# Side-chain changes in a minibinder for a Saccharomonospora phosphopantetheine-containing protein

The target was a phosphopantetheine-containing protein from Saccharomonospora: MTMPDAGEKGSSDQIGKWLVQQVSAFSGVAAEQIDVTAPLSEYGLDSVSALAICAAIEDEYDIEIEPTLLWDVDTVSALVDSIVERLP

The starting design was a 90-residue minibinder: SRRAKIKALILEGAKALKETVEDVGRENGASPSTTHDVMKLTFYWVVDIISGEPPNEDRLKTASDETVRLVNEARAKLRDKVEALAAQLN

Computed backbone of the complex, before any changes:
Amino acid sequence: MTMPDAGEKGSSDQIGKWLVQQVSAFSGVAAEQIDVTAPLSEYGLDSVSALAICAAIEDEYDIEIEPTLLWDVDTVSALVDSIVERLP
Amino acid sequence: SRRAKIKALILEGAKALKETVEDVGRENGASPSTTHDVMKLTFYWVVDIISGEPPNEDRLKTASDETVRLVNEARAKLRDKVEALAAQLN
């Protein structure tokens, strides 16, 4: 990661890193233990946490997503792809 | 806006859902994995009802009999509250 990097938030790598932090914060699983290819179900997110992450995605990337998106995708990697698809 | 109001109502529904599903799982001795599945499936139903959409039951077709039974129990406990939330859109 280089300085300044404010304009790179839309890259797959940066989105993935950001999402890992969100999943970590809401699941209580350490970020380094989150496997971006593992099923999100392994991290035990409840309904409120899933909605909070969806809202955070909308705010961070200025996109609209369904409230069910976190349940619709299997992995952080798939969630990254979904976000990238919706970027202008 | 209407979208923002729907999201706020879904959040309120999700809070009630969390409490209800955790209670249903505990009362029935469900594994954490089963309780998680029940929460996920019941959440889809809450979103459909509040959004004014017909519930999509296809997701229940692949769930275990135990999961389906607990989803139905959770829905029964939540129905009045979720319908009241949905009515607030009008």

The site on the target combined a largely nonpolar patch (V48, L51, P67, T68 and W71) with the acidic residues D46, E58, E64 and D72. The binder's first helix presented R3, K7, I10, A14 and K18 to it, and the second presented H36, M39, K40, F43, Y44 and V47. All complexes were modeled, so structures and binding outcomes alike are predictions, not measurements.

Each variant was made from the best design so far, called the parent sequence, and compared with it.

## K18H + F43M

Predicted binding was far weaker with K18H + F43M. The binder's K18 had formed a salt bridge with target D46, while F43 had rested against target S47, L51, T68 and W71. The variant could not be placed reliably, and the loss of either the charge or the aromatic ring may have been responsible.

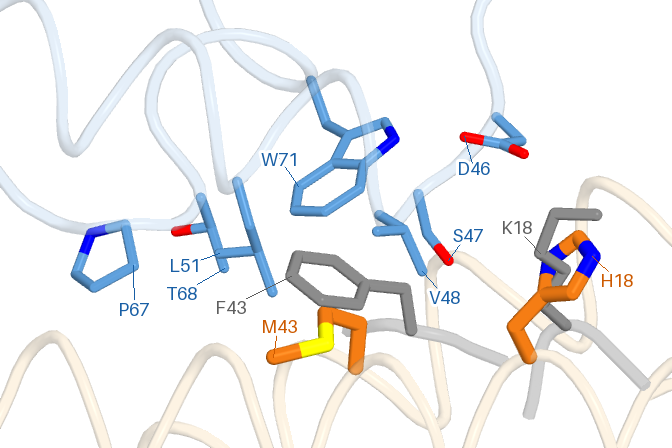
K18H + F43M near target D46, L51 and W71, with old side chains gray, new ones orange and target residues blue. Dashes in these pictures mark polar contacts in a single prediction; the text follows the consensus of the predictions, so the two can differ.

## K15A

Computed binding rose sharply with K15A, which became the parent sequence. Lysine and alanine at this first-helix position both only grazed target V48, so the contacts do not explain the gain.

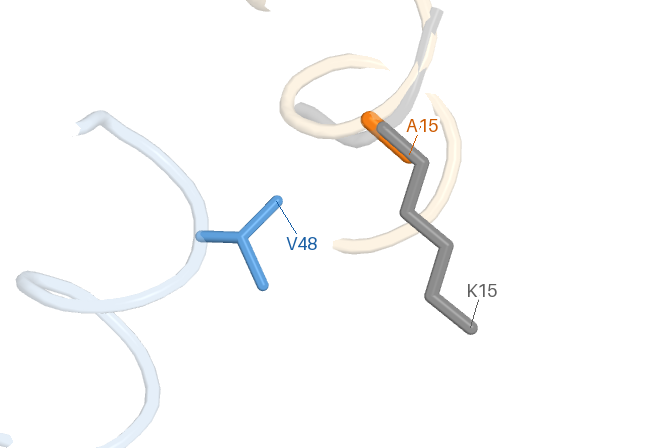
K15A beside target V48.

## S51Q

S51Q made the design much less likely to bind, by the model. The binder's S51, in the second helix, had no lasting contact with the target, and the variant had no dependable bound arrangement. Glutamine may have needed more room than was available, though the contacts leave the cause open.

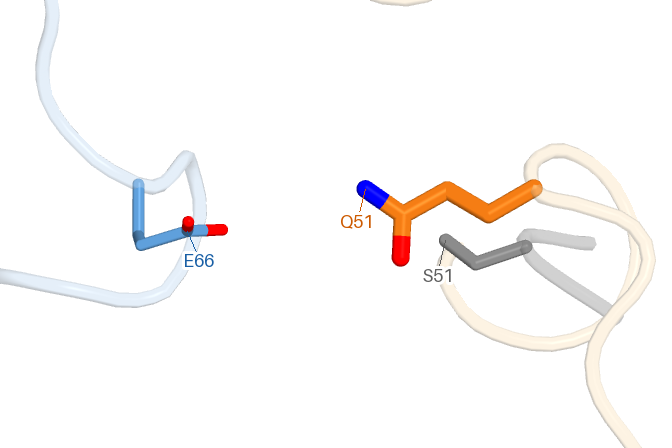
S51Q near target E66.

## A14I + V47M

A14I + V47M was predicted to weaken binding greatly. In the binder, A14 had sat close against target S47, and V47 against target P67 and T68. No convincing complex emerged. Both replacements were larger, which suggests crowding at one position or both.

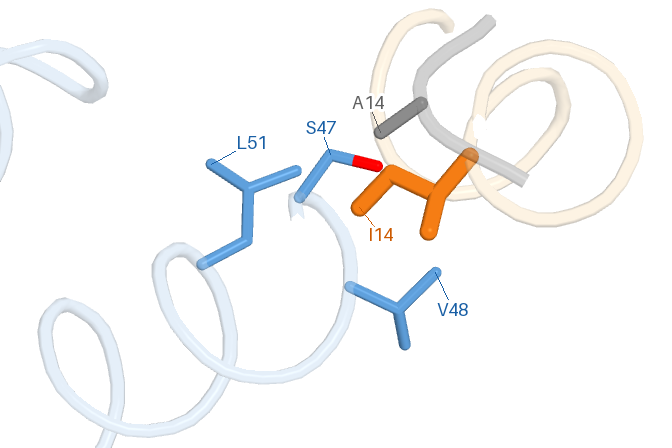
A14I near target S47, V48 and L51, with the variant overlaid on the parent's pose.

## F43T

With F43T, computed binding fell steeply. The binder's phenylalanine had spanned target S47, L51, P67, T68 and W71, at the heart of the site. Threonine, short and partly polar, probably could not cover that surface, and the binder's placement became uncertain.

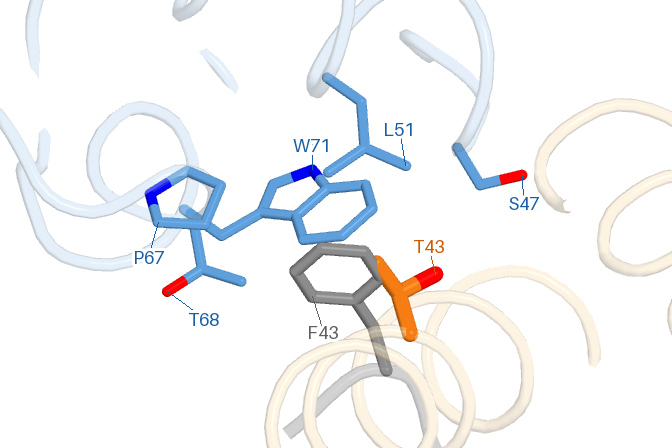
F43T among target S47, L51, P67, T68 and W71.

## K7I

K7I left predicted binding much weaker. The binder's K7 had made a salt bridge with target E58, which an uncharged isoleucine cannot do. The variant yielded no trustworthy structure, but losing that charge pair is a plausible cause.

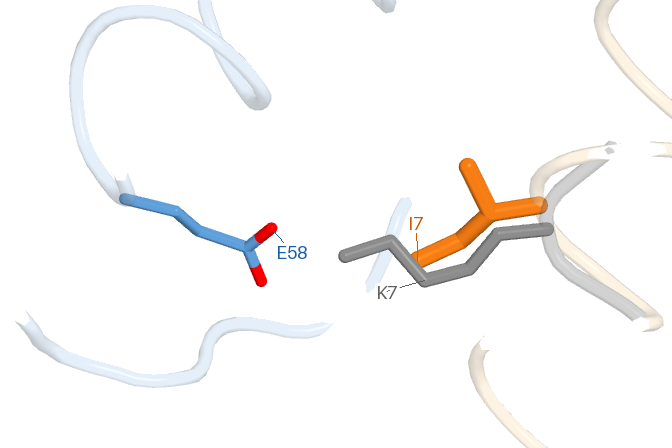
K7I near target E58, with the variant overlaid on the parent's pose.

## F43I

By the model, F43I was far less likely to bind. The binder had no well-defined position once the ring lying between target L51, P67 and W71 was gone. Isoleucine is also hydrophobic, so the result suggests that the ring's size and flat shape mattered too.

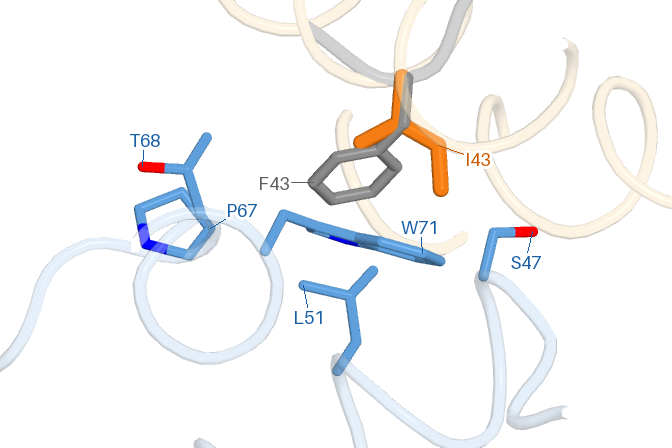
F43I among target L51, P67, T68 and W71, with the variant overlaid on the parent's pose.

## K18R + Y44K

Computed binding dropped a long way with K18R + Y44K. Arginine kept the positive charge that had paired with target D46. Lysine removed the binder's Y44 ring, which had lain against target T68 and W71, along with its hydrogen bonds to target W71 and D72. That looks the harsher change, but neither was tested alone and the new contacts could not be assigned.

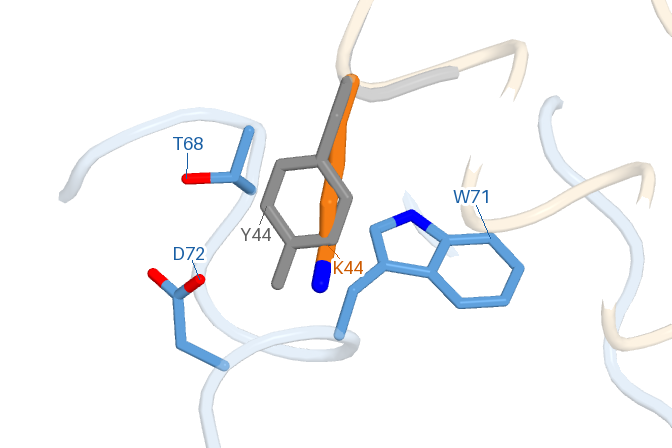
Y44K near target T68, W71 and D72, with the variant overlaid on the parent's pose.

## I10L + A15K

I10L + A15K was predicted to strengthen binding, and both changes were carried forward. The binder's I10 had touched target L51 and P67, whereas L10 kept only P67, and binder L11 also lost contact with L51. The restored K15 now leaned on target V48, which alanine had only brushed.

Removing this same lysine had earlier been favorable, so its effect may depend on its neighbors, or leucine may have outweighed a cost of restoring it.

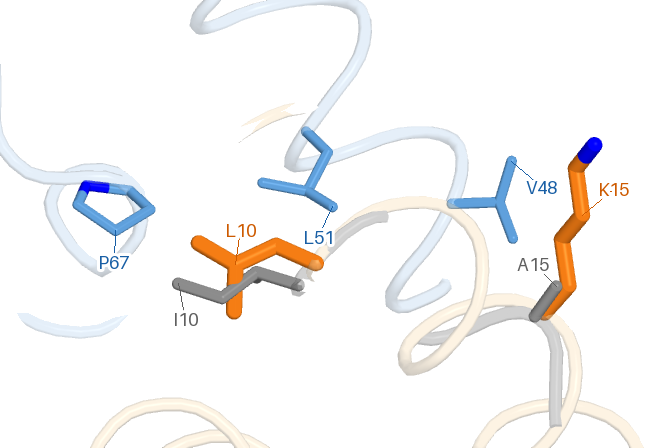
I10L + A15K near target V48, L51 and P67.

## R3S + A8E

Predicted binding was much weaker for R3S + A8E. The binder's R3 had formed salt bridges with target E58 and E64, while serine made no persistent contact. Elsewhere, binder K7 gained closer contact with target E58, and binder H36 left target S41. Position 8 did not engage the target in either form. The lost arginine is the likelier cause, although extra negative charge may also be unwelcome near an acidic site.

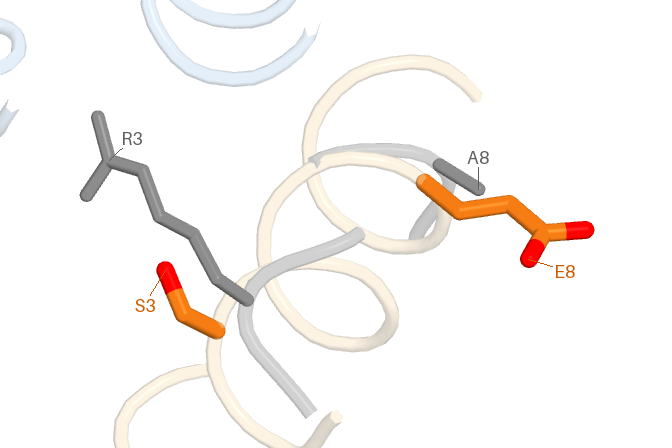
R3S + A8E with the parent binder overlaid on the new pose, and no target residue near enough to draw.

## K15G

Computed binding went down with K15G. The binder's lysine had lain against target V48, which glycine scarcely reached. Binder L10 and K18 gained contacts, but R3 lost its salt bridge to target E58 and A14 lost touch with target L51. Since alanine had done well here with equally little contact, glycine's tendency to loosen a helix may be the better explanation.

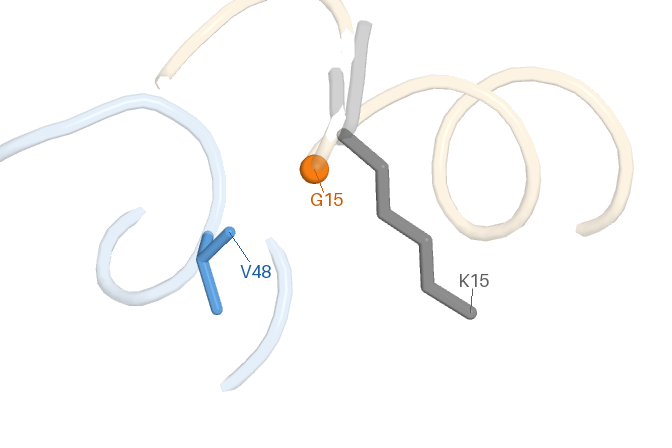
K15G beside target V48.

## K18D

K18D gave stronger predicted binding and became the new parent sequence. The change gave up a salt bridge with target D46 and put a like charge near it. In exchange, the binder's D18 hydrogen-bonded to the side chain of target S47 and the backbone of S47 and V48. These residues begin a helix, where exposed backbone NH groups suit a short carboxylate, and this capping probably outweighed the repulsion.

Elsewhere, binder E22 was no longer close to target D46 and binder L11 met target V48, while binder A14 and L17 lost contact with target L51 and S47, respectively.

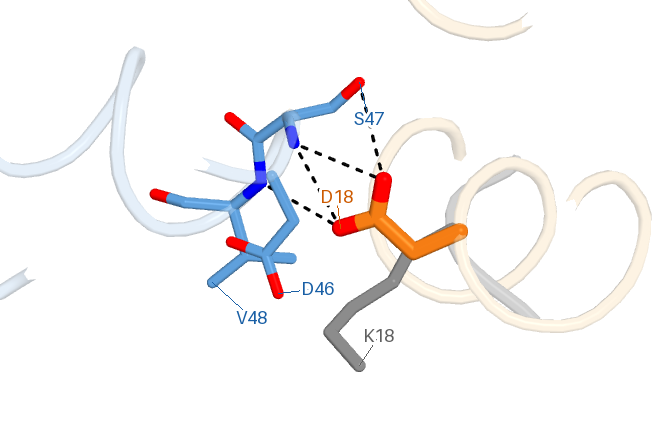
K18D beside target D46, S47 and V48.

## A14Q + D18T

The model rated A14Q + D18T far less likely to bind. The binder's small A14 had fitted against target S47 and V48, the same residues to which D18 was hydrogen-bonded. Glutamine may have crowded this spot, and threonine lacks the carboxylate, but no reliable complex was available to check either idea.

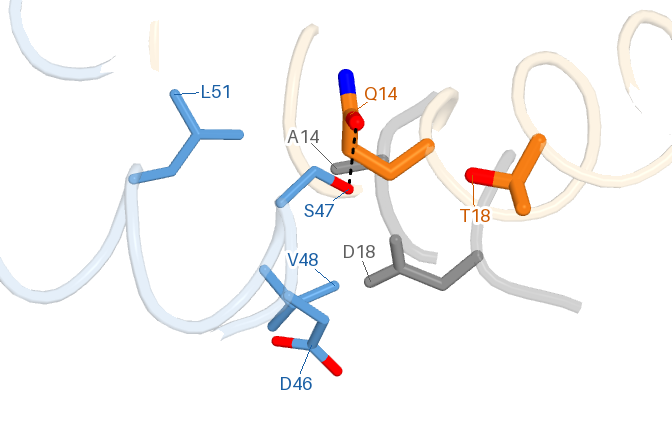
A14Q + D18T near target D46, S47, V48 and L51.

## D18G

D18G lowered computed binding. Glycine kept none of the aspartate's hydrogen bonds to target S47 and V48, and binder H36 and F43 lost contact with target W71 and P67, respectively. Removing the like charge beside target D46 apparently did not make up for those losses.

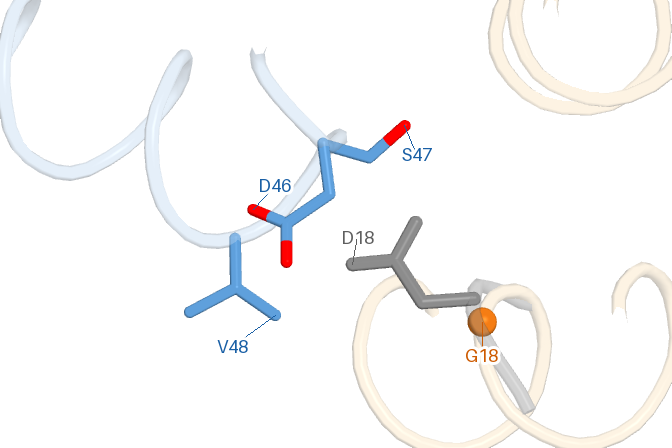
D18G beside target D46, S47 and V48.

## D18L + Y44F

Predicted binding became far weaker with D18L + Y44F. Both changes removed hydrogen-bonding groups from the binder: the carboxylate facing target S47 and V48, and the hydroxyl facing target W71 and D72. Nonpolar replacements seemed insufficient, although the binding geometry was uncertain and the hydroxyl's own contribution was not isolated.

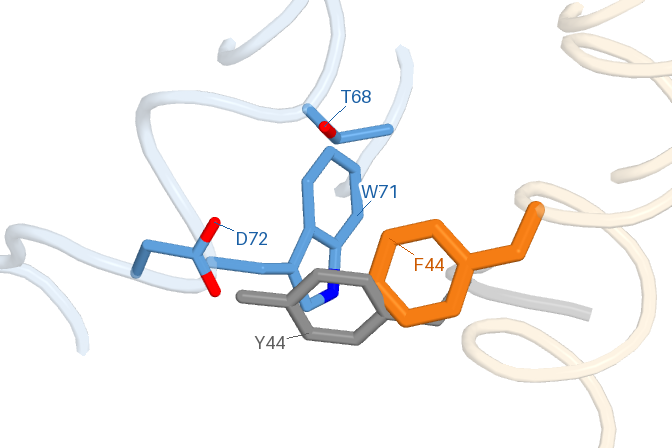
Y44F near target T68, W71 and D72.

## F43A + Y44Q

F43A + Y44Q sent computed binding sharply down. The binder's adjacent rings had together covered the target from S47 and L51 across to T68 and W71. Without them the model settled on no clear arrangement, in keeping with the earlier changes to F43 alone.

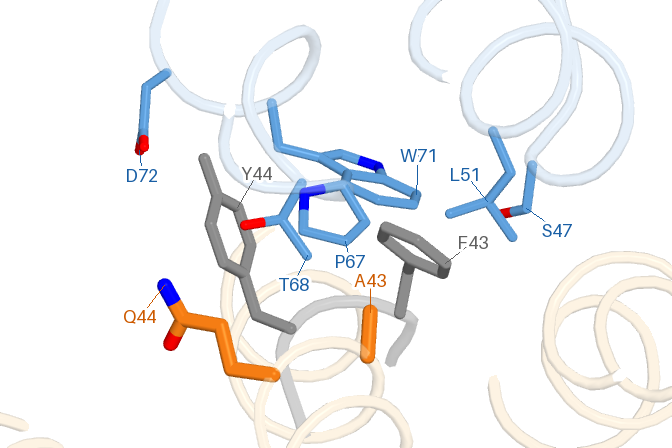
F43A + Y44Q near target L51, P67, T68, W71 and D72.

## K7S + D18Q

K7S + D18Q was predicted to weaken binding substantially. The binder's S7 did not replace the salt bridge to target E58, and Q18 touched target D46 without hydrogen-bonding to S47 or V48. Binder L10 gained contact with target L51, but binder K15, F43 and Y44 each lost an interaction. Either change could have loosened the fit.

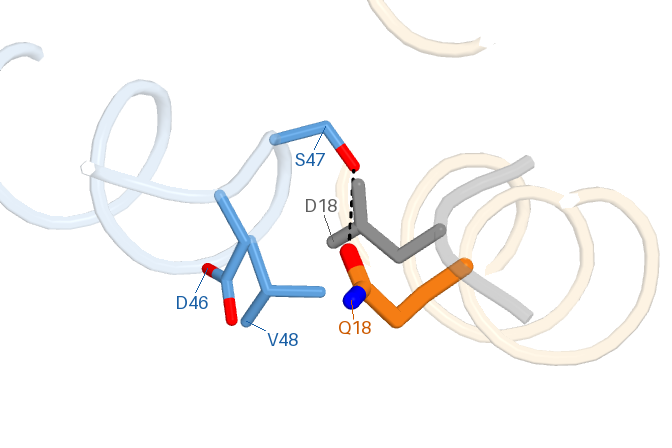
D18Q beside target D46, S47 and V48.

## F43I with L10, K15 and D18

On the updated parent sequence, F43I again made predicted binding far weaker. The binder's I43 reached only target W71, giving up S47, L51, P67 and T68. A new contact between binder Y44 and target D72 did not compensate, which supports the idea that position 43 needed the ring's reach.

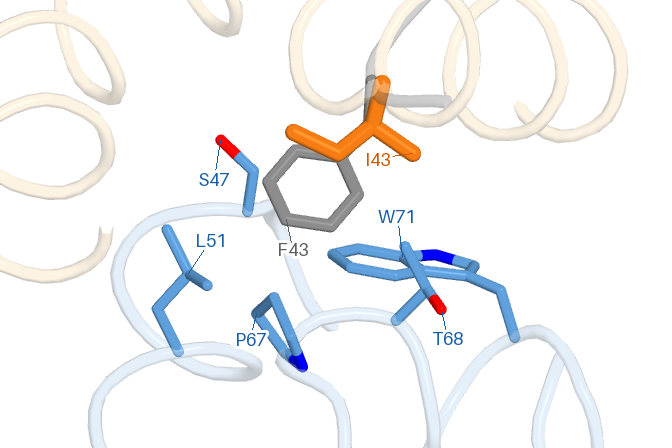
F43I among target S47, L51, P67, T68 and W71.

## The resulting design: I10L + K18D

The best design overall had this sequence: SRRAKIKALLLEGAKALDETVEDVGRENGASPSTTHDVMKLTFYWVVDIISGEPPNEDRLKTASDETVRLVNEARAKLRDKVEALAAQLN

It differed from the start by I10L + K18D, position 15 having returned to lysine. Its predicted binding was far stronger than that of the starting design, and its interface was modeled with confidence.

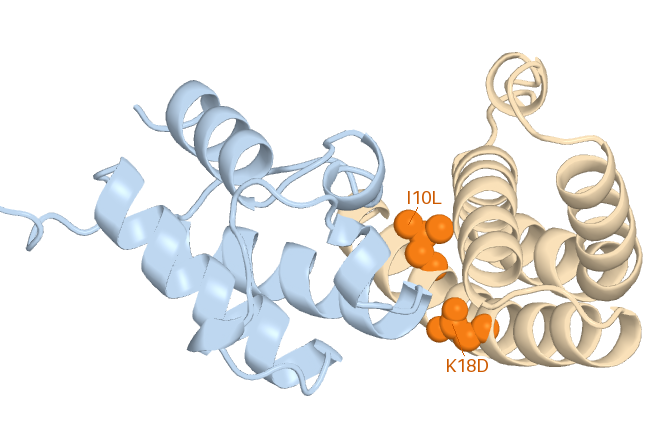
The final complex, with the target pale blue, the binder pale orange and the I10L and K18D side chains as orange spheres.

## What this target wants from a binder

On the binder's second helix, the predictions favored phenylalanine at 43 across the nonpolar patch, where threonine and isoleucine both fared badly. They also favored keeping Y44 against target W71 and D72, and V47 against target P67 and T68, although these binder residues were only ever changed along with another.

On the first helix, the predictions favored positive charges at 3 and 7, facing the target's E58 and E64 region, with the cleaner evidence for K7. Aspartate at 18, hydrogen-bonded to the start of the target helix at S47 and V48, outperformed both lysine and glycine. The best design also had leucine at 10 against target P67 and a small alanine at 14, while lysine and alanine each appeared at 15 in an improved variant.

By the model, a binder should avoid smaller side chains at 43, glycine at 15 or 18, glutamine at 51, loss of the positive charges at 3 and 7, and probably added bulk at 14.